Nanobody substitutions against a DUF6894 domain-containing protein

An arginine, next to a tryptophan in a surface loop, is the landmark of this site on the target, a DUF6894 domain-containing protein. Neighboring loops and helices add prolines, leucines and a methionine. The binder is a 126-residue nanobody. Every structure and binding outcome here comes from prediction, and none has been measured.

Target sequence: MQSLLSTLHDAAMSADAWPKALQRLMDEAGVAGAALIVTNKTTGTVDEAVFCGLSAEFKSRYVETYAALDPYSPMLGARWSMLSTCLPEALLRRSEWYNEFVLSCGVRDILGARLTDTAGHSVVLGIHQRIGRHFSQDVEPLIATITEPLRHAARCHLDRLNGGQPIGDPQTTKPADGGHFFFHIENGTNYPDECGSILLSPGHAAERGLTIARELARDGGWSGFSVVVTDDRGRTITRVPIES

Starting binder: EVQLVESGGGVVQPGGSLRLSCAASGFTYSREVSYWYRQAAGIERELIASIVEDGVTFYVDSVKGRFTISRDNSENTMYLQMNSLRAEDTGLYYCARRVHIDSPNPYFNIEAEDYWGQGTLVTVSS

Here is the predicted structure of the unmutated complex.
Amino acid sequence: MQSLLSTLHDAAMSADAWPKALQRLMDEAGVAGAALIVTNKTTGTVDEAVFCGLSAEFKSRYVETYAALDPYSPMLGARWSMLSTCLPEALLRRSEWYNEFVLSCGVRDILGARLTDTAGHSVVLGIHQRIGRHFSQDVEPLIATITEPLRHAARCHLDRLNGGQPIGDPQTTKPADGGHFFFHIENGTNYPDECGSILLSPGHAAERGLTIARELARDGGWSGFSVVVTDDRGRTITRVPIES
Amino acid sequence: EVQLVESGGGVVQPGGSLRLSCAASGFTYSREVSYWYRQAAGIERELIASIVEDGVTFYVDSVKGRFTISRDNSENTMYLQMNSLRAEDTGLYYCARRVHIDSPNPYFNIEAEDYWGQGTLVTVSS
């Protein structure tokens, strides 16, 4: 918790700190991804997008196509709301946005809020839970602790946009210090991760590989396989056996 | 106290049009999502369209391009314009509203409750 609050204070002071803040938020919430989206109300377009734990392709598809089709983020207010609470499951299951976009990255549910909403800009933050998992009941006290620091950091961020370049350029596929990592499942016969995920460091990628291996072991049917974590050049970061 | 009342149903030929209305009363202000559902004989209700407070709409594929959901700016009445009606559109049409139940935590919505109208019958028959 202290580490997360410290990263939010840093994000209030410098735009470059948002990737680390998102990574820490993911870690504390126990979720697969996080995204900060800054929308220009004059142009109706995304000015900035910072994604963590989600693929570079997912980010680019959102900015280029699915932001315009997003039925969820327009419904967000100051209170945090789950996607599954905002839209009925039956509607989600038939939605192109949900099925061809959200689910394609292994995400089942999103918990989001509009951190700030000015005449010129809107800032939304979402944390993304993977298929097969639900948000922990512990997420509510976490949200209570961090919402005001998040709102403050978002306001400071918008103030800086008038004088500086965005660090979360919607057209770029990776953060300044992070990388794009891949989580392949292998046992002679391979199931490659074609999308990958933007993460802060190789160490964070290794931790995510351990998490995936544990979840697959819990699900069963993967005995004898391994999760092979690589960077975008194909170099192996770690190999984790899936042990039931 | 809370009421949703549908109207505008009737009998229409294939290819015809109908406009359904949903009058709302007794609701306390909140950020809400309004819906149209339909129920054919012998099957479960299906959601077909939704509209959020900001006017953003969503449709299931089977009605996209044929049905249009809209809302009166006074927020008292929601509409469903149904064009190019088909036999499979026959059913009981309900409006519904999803209202979030507030958490003691001022930053978080925990649960949602759906309120339903009584339904209005649409029959598409040659």

Each trial modifies the incumbent, the best design so far, and is compared with it.

Trial 1 makes substitutions R31I in the binder's CDR1 loop and Y107M in CDR3. The starting design has no reliable placement on the target, so neither old residue has assignable partners. Adding the pair should make binding weaker. The variant's placement is also uncertain, and contacts cannot explain the result.

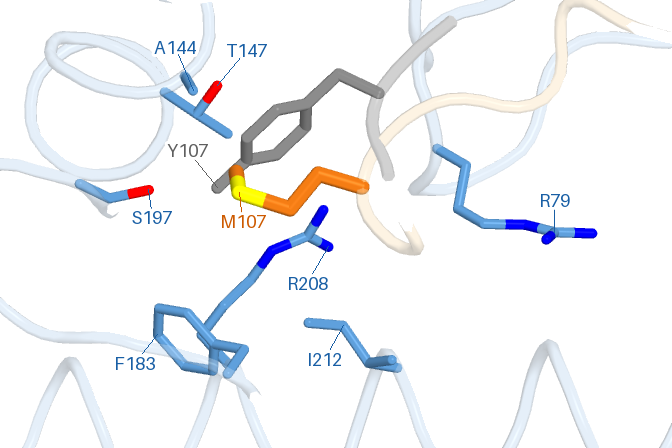
Y107M, with the old side chain in gray, the new one in orange, and target residues including Arg79, Ala144 and Thr147 in blue. Each close-up shows one of several predicted models, with close polar atoms joined by dashes; the description keeps to bonds found in a majority of the models.

Trial 2 tries Y107V alone, with the tyrosine's partners still undefined. The model returns impaired binding. No dependable pose emerges, though both variants lacking Tyr107 fare worse, suggesting that its aromatic side chain is useful.

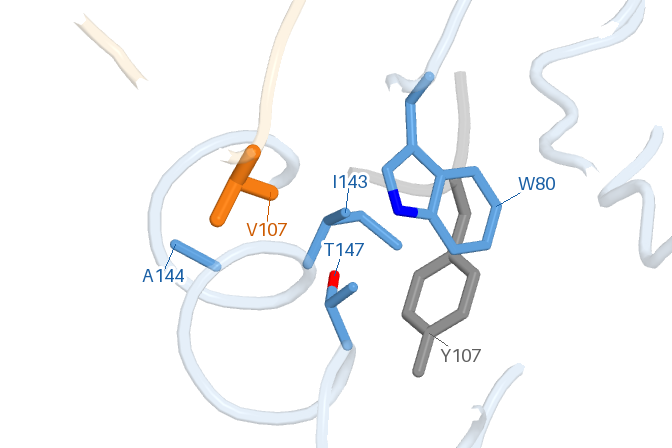
Y107V beside target Trp80, Ile143, Ala144 and Thr147.

Trial 3, R98W, replaces a CDR3 arginine of unknown contacts with a bulky aromatic residue. The predicted advantage goes to the incumbent. The complex remains too uncertain to show why.

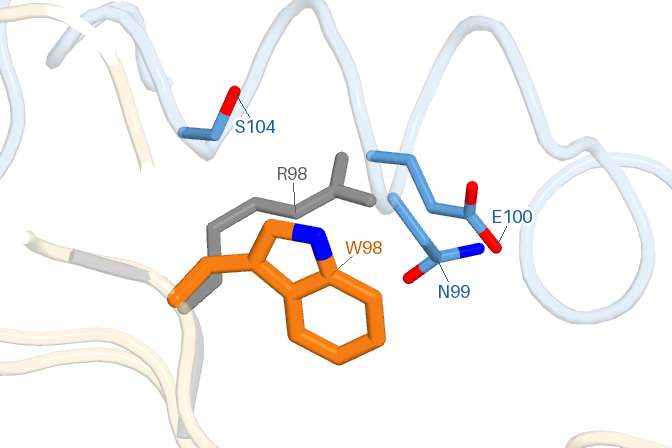
R98W with target Asn99, Glu100 and Ser104.

Trial 4, E111Q, neutralizes a CDR3 glutamate that likewise has no established partner. The computed result is a probable impairment. Again there is no trustworthy interface to interpret, and the starting design stays the incumbent.

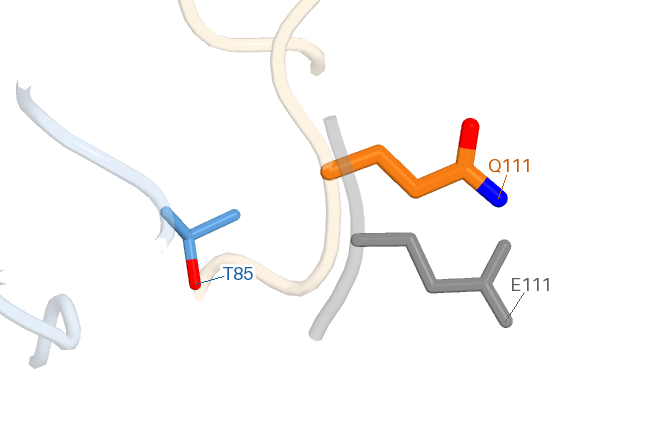
E111Q with target Thr85.

Trial 5, D102E, lengthens an acidic CDR3 side chain by one methylene. What the aspartate touches is unresolved. Predicted target engagement improves relative to the incumbent. The binder now adopts a credible pose, with its Glu102 lying against target Arg79 and forming a salt bridge to it. The extra reach plausibly lets the opposite charges meet. D102E is carried forward.

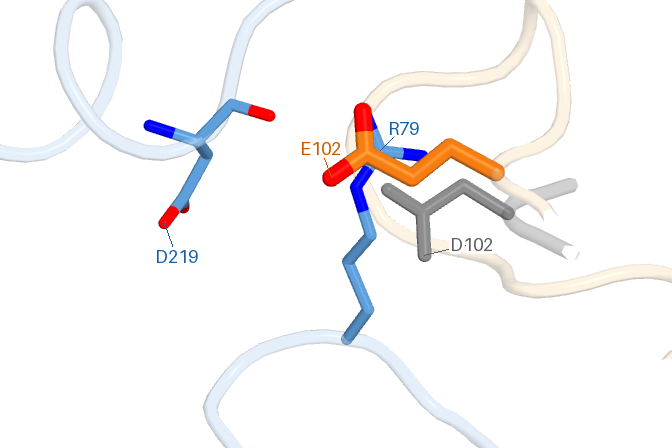
D102E with target Arg79 and Asp219.

Trial 6 makes H100L in CDR3, where the histidine rests against target Cys86. The substitution is predicted to be strongly beneficial for binding. Leu100 keeps that contact and adds target Met75 and Thr85. Elsewhere, binder Ala112 gains target Thr85, while binder Asn105 leaves target Glu140. Leucine probably suits this largely nonpolar helical patch better than a polar imidazole does. H100L joins the incumbent.

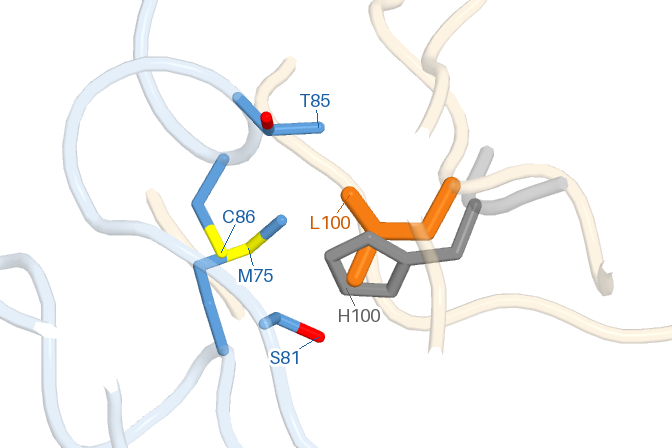
H100L among target Met75, Ser81, Thr85 and Cys86.

Trial 7 combines D54G in CDR2 with I110T in CDR3. The aspartate has no persistent partner, and the isoleucine only grazes target Thr85 and Glu140. Together the substitutions should make binding tighter. Gly54 brushes target Pro74, and Thr110 keeps the isoleucine's faint contacts. Binder Phe58 gains target Ser95, while binder Arg98 loses target Leu87. These small shifts explain little; glycine may let CDR2 settle differently, but neither substitution is isolated. Both are carried forward.

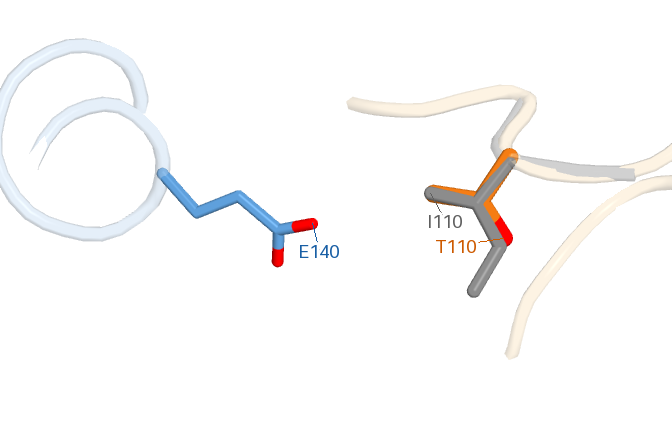
I110T near target Glu140.

Trial 8 makes E102Y and P106E in CDR3. The glutamate is salt-bridged to target Arg79, which the proline skims. The prediction is a probable impairment. Tyr102 still leans on that arginine but cannot pair charges with it, and Glu106 hydrogen-bonds to it through the backbone. Binder Phe108 loses its own backbone bond to the arginine, and binder Leu100 parts from target Met75. The missing salt bridge is a likely cost, though removing proline may also loosen the loop.

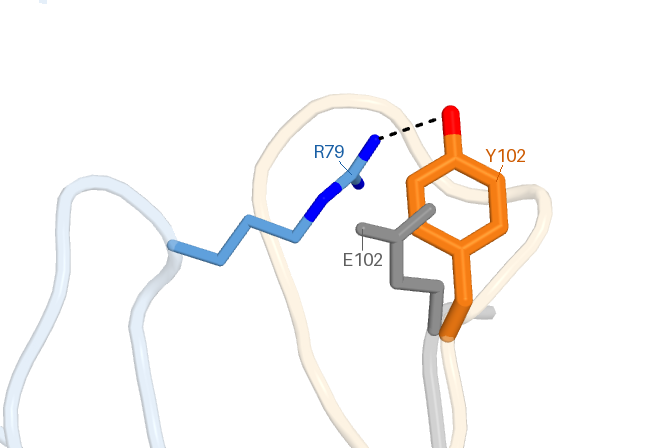
E102Y beside target Arg79.

Trial 9 pairs V33F in CDR1 with E102Y. The valine sits against target Met75 and Pro88, and the glutamate pairs with target Arg79. Modelled binding is impaired. Phe33 adds target Leu87 and Leu91, but Tyr102 hardly reaches the arginine. Binder Val52 and Arg98 gain packing, binder Glu53 and Phe58 lose some, and binder Arg31 loses its hydrogen bond to the backbone of target Pro74. Both Tyr102 variants lack the salt bridge at that position and fall behind, which is suggestive, although each carries another substitution.

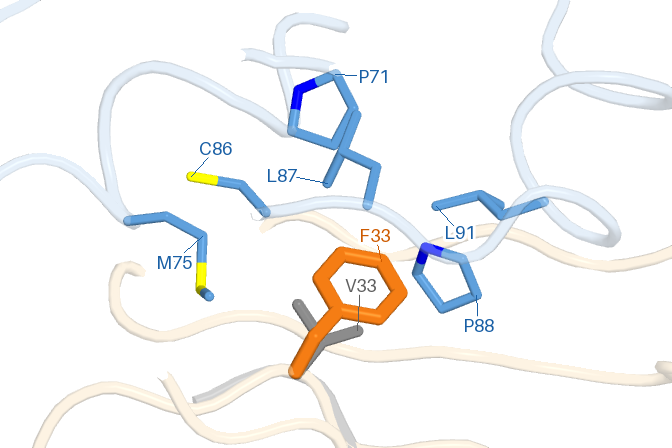
V33F among target Pro71, Met75, Cys86, Leu87, Pro88 and Leu91.

Trial 10 makes V33H and, in CDR2, E53S. The valine contacts target Met75 and Pro88, and the glutamate lies on target Pro74. In predicted binding, variant and incumbent tie. His33 retains only the methionine, and Ser53 just brushes target Pro74. Binder Arg31 gains a salt bridge to target Asp117, while binder Val52 and Val56 shift from target Pro71 to target Pro74 and Asp70, respectively. Gains and losses may cancel. The incumbent stays.

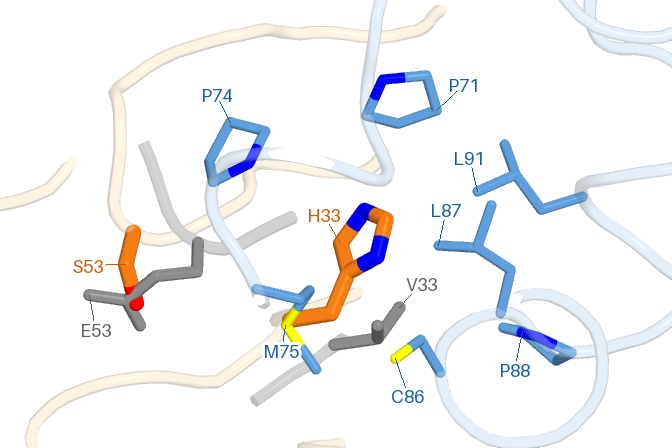
V33H and E53S with target residues including Pro71, Pro74, Met75 and Pro88.

Trial 11 makes E53D and F58I in CDR2. The glutamate rests on target Pro74, and the phenylalanine covers target Pro71, Leu91 and Ser95. Computed engagement is comparable to the incumbent's. The shorter Asp53 nearly loses its proline, Ile58 keeps the ring's partners and adds target Arg94, and binder Asn105 hydrogen-bonds to target Glu140. A branched hydrophobic residue can apparently stand in for the ring. Neither substitution is kept.

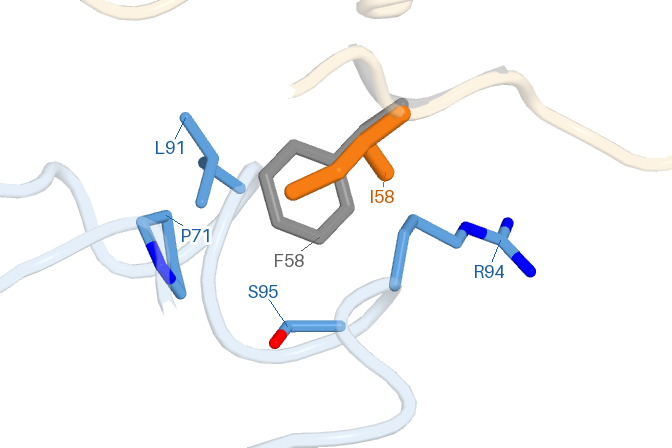
F58I with target Pro71, Leu91, Arg94 and Ser95.

Trial 12 makes T110N, where the threonine lightly touches target Thr85 and Glu140. The substitution is predicted to be neutral for binding. Asn110 is just as peripheral, which probably explains the tolerance, although binder Asn109 loses its hydrogen bond to target Ser81. Threonine is retained.

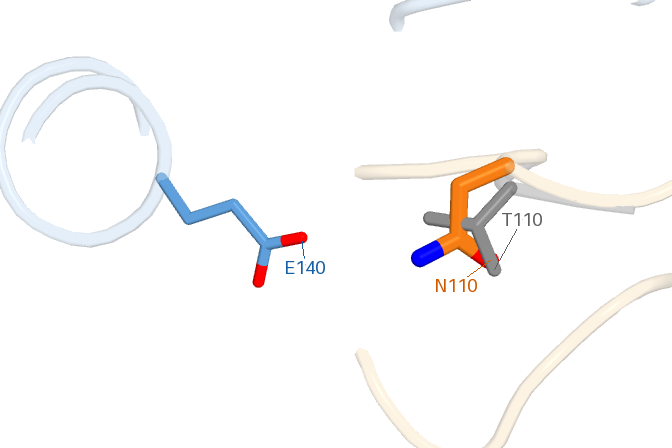
T110N near target Glu140.

Trial 13 makes R31L in CDR1. The arginine hydrogen-bonds to the backbone of target Pro74 and lies along target Met75 and Leu76, close to the like charge of target Arg114. Putting leucine here should weaken binding. Leu31 holds only the methionine, binder Glu53 comes off target Pro74, and binder Leu100 comes off target Met75. Arginine's reach and hydrogen bond seem to outweigh any repulsion.

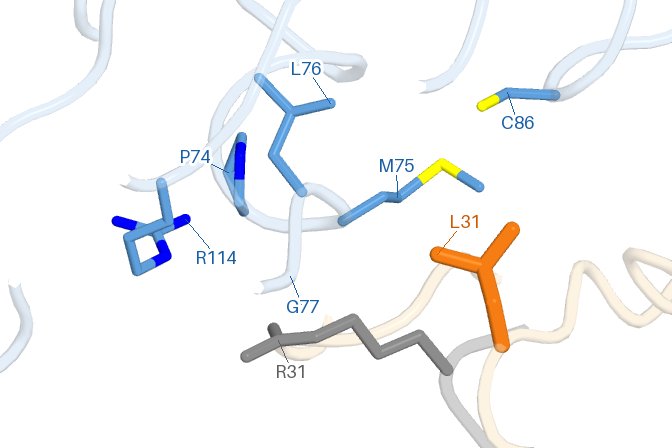
R31L with target residues including Pro74, Met75, Leu76 and Arg114.

Trial 14 combines R31I, at that same arginine, with N109E in CDR3. The asparagine rests on target Arg79, bonds backbone to backbone with target Trp80, and hydrogen-bonds to target Ser81. The model gives severely impaired binding. Ile31 makes no lasting contact, and binder Glu53 and Leu100 lose the same packing as with R31L. Glu109 keeps the packing and backbone bond, trading the serine for a salt bridge to target Arg79. Binder Glu32 and Asn105 pick up target Met75 and Glu140, respectively. Losing the grip of binder Arg31 probably contributes, but the cost cannot be divided between the substitutions.

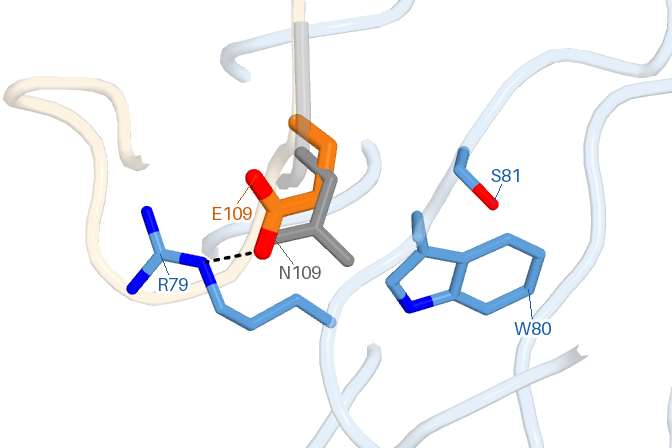
N109E beside target Arg79, Trp80 and Ser81.

Trial 15 makes E32L in CDR1 and E53M in CDR2. Binder Glu32 grazes target Met75, and binder Glu53 sits on target Pro74. The incumbent has the advantage in predicted binding. Leu32 only skims the target methionine, Met53 scarcely meets it or the proline, and binder Leu100 loses target Met75. The added hydrophobic surface apparently finds little to bury itself against.

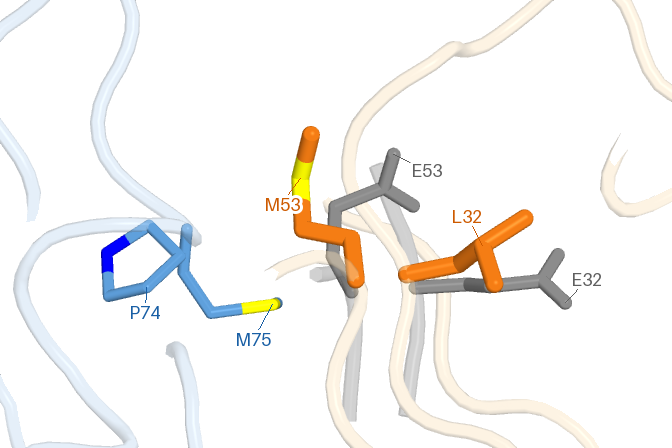
E32L and E53M with target Pro74 and Met75.

The best design overall is the trial 7 variant, carrying D54G, H100L, D102E and I110T. Its predicted binding is far better than the starting design's, and its interface is modelled with confidence.

Final binder: EVQLVESGGGVVQPGGSLRLSCAASGFTYSREVSYWYRQAAGIERELIASIVEGGVTFYVDSVKGRFTISRDNSENTMYLQMNSLRAEDTGLYYCARRVLIESPNPYFNTEAEDYWGQGTLVTVSS

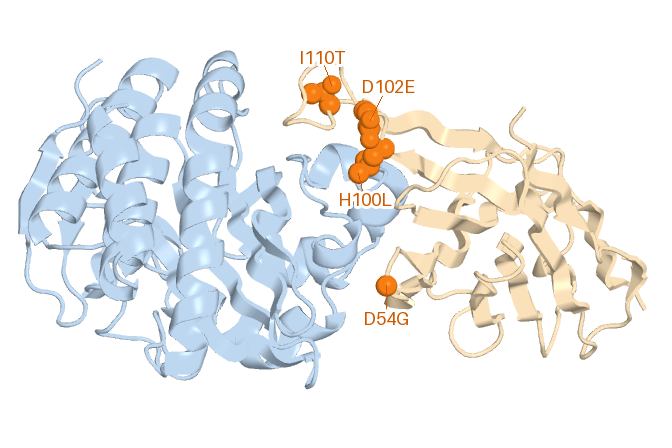
The final complex, with the target in pale blue, the binder in pale orange, and side chains that differ from the start as orange spheres.

The predictions favor a CDR3 that grips the target loop from Arg79 to Ser81 and covers the nearby nonpolar patch. The clearest preferences are glutamate over aspartate at binder position 102, reaching target Arg79, and leucine over histidine at 100, against target Met75, Thr85 and Cys86. Binder Ser103, Asn105, Tyr107, Phe108 and Asn109 fasten the loop through backbone hydrogen bonds, while the aromatic rings extend to the target helix running through Glu140 and Thr147. Arginine is favored at binder positions 31 and 98, bonding to the target backbone at Pro74 and Thr85, respectively. Binder Val33, Tyr35, Leu47, Val52, Val56 and Phe58 supply hydrophobic cover around target Pro71, Pro88 and Leu91, though most were never varied.

The models tolerate asparagine at binder position 110 and, in the pairs tried, smaller polar residues at 53, histidine at 33 and isoleucine at 58. They disfavor aliphatic replacements for binder Arg31 or Tyr107, tryptophan at 98, glutamine at 111, both combinations containing Tyr102, and making positions 32 and 53 hydrophobic together.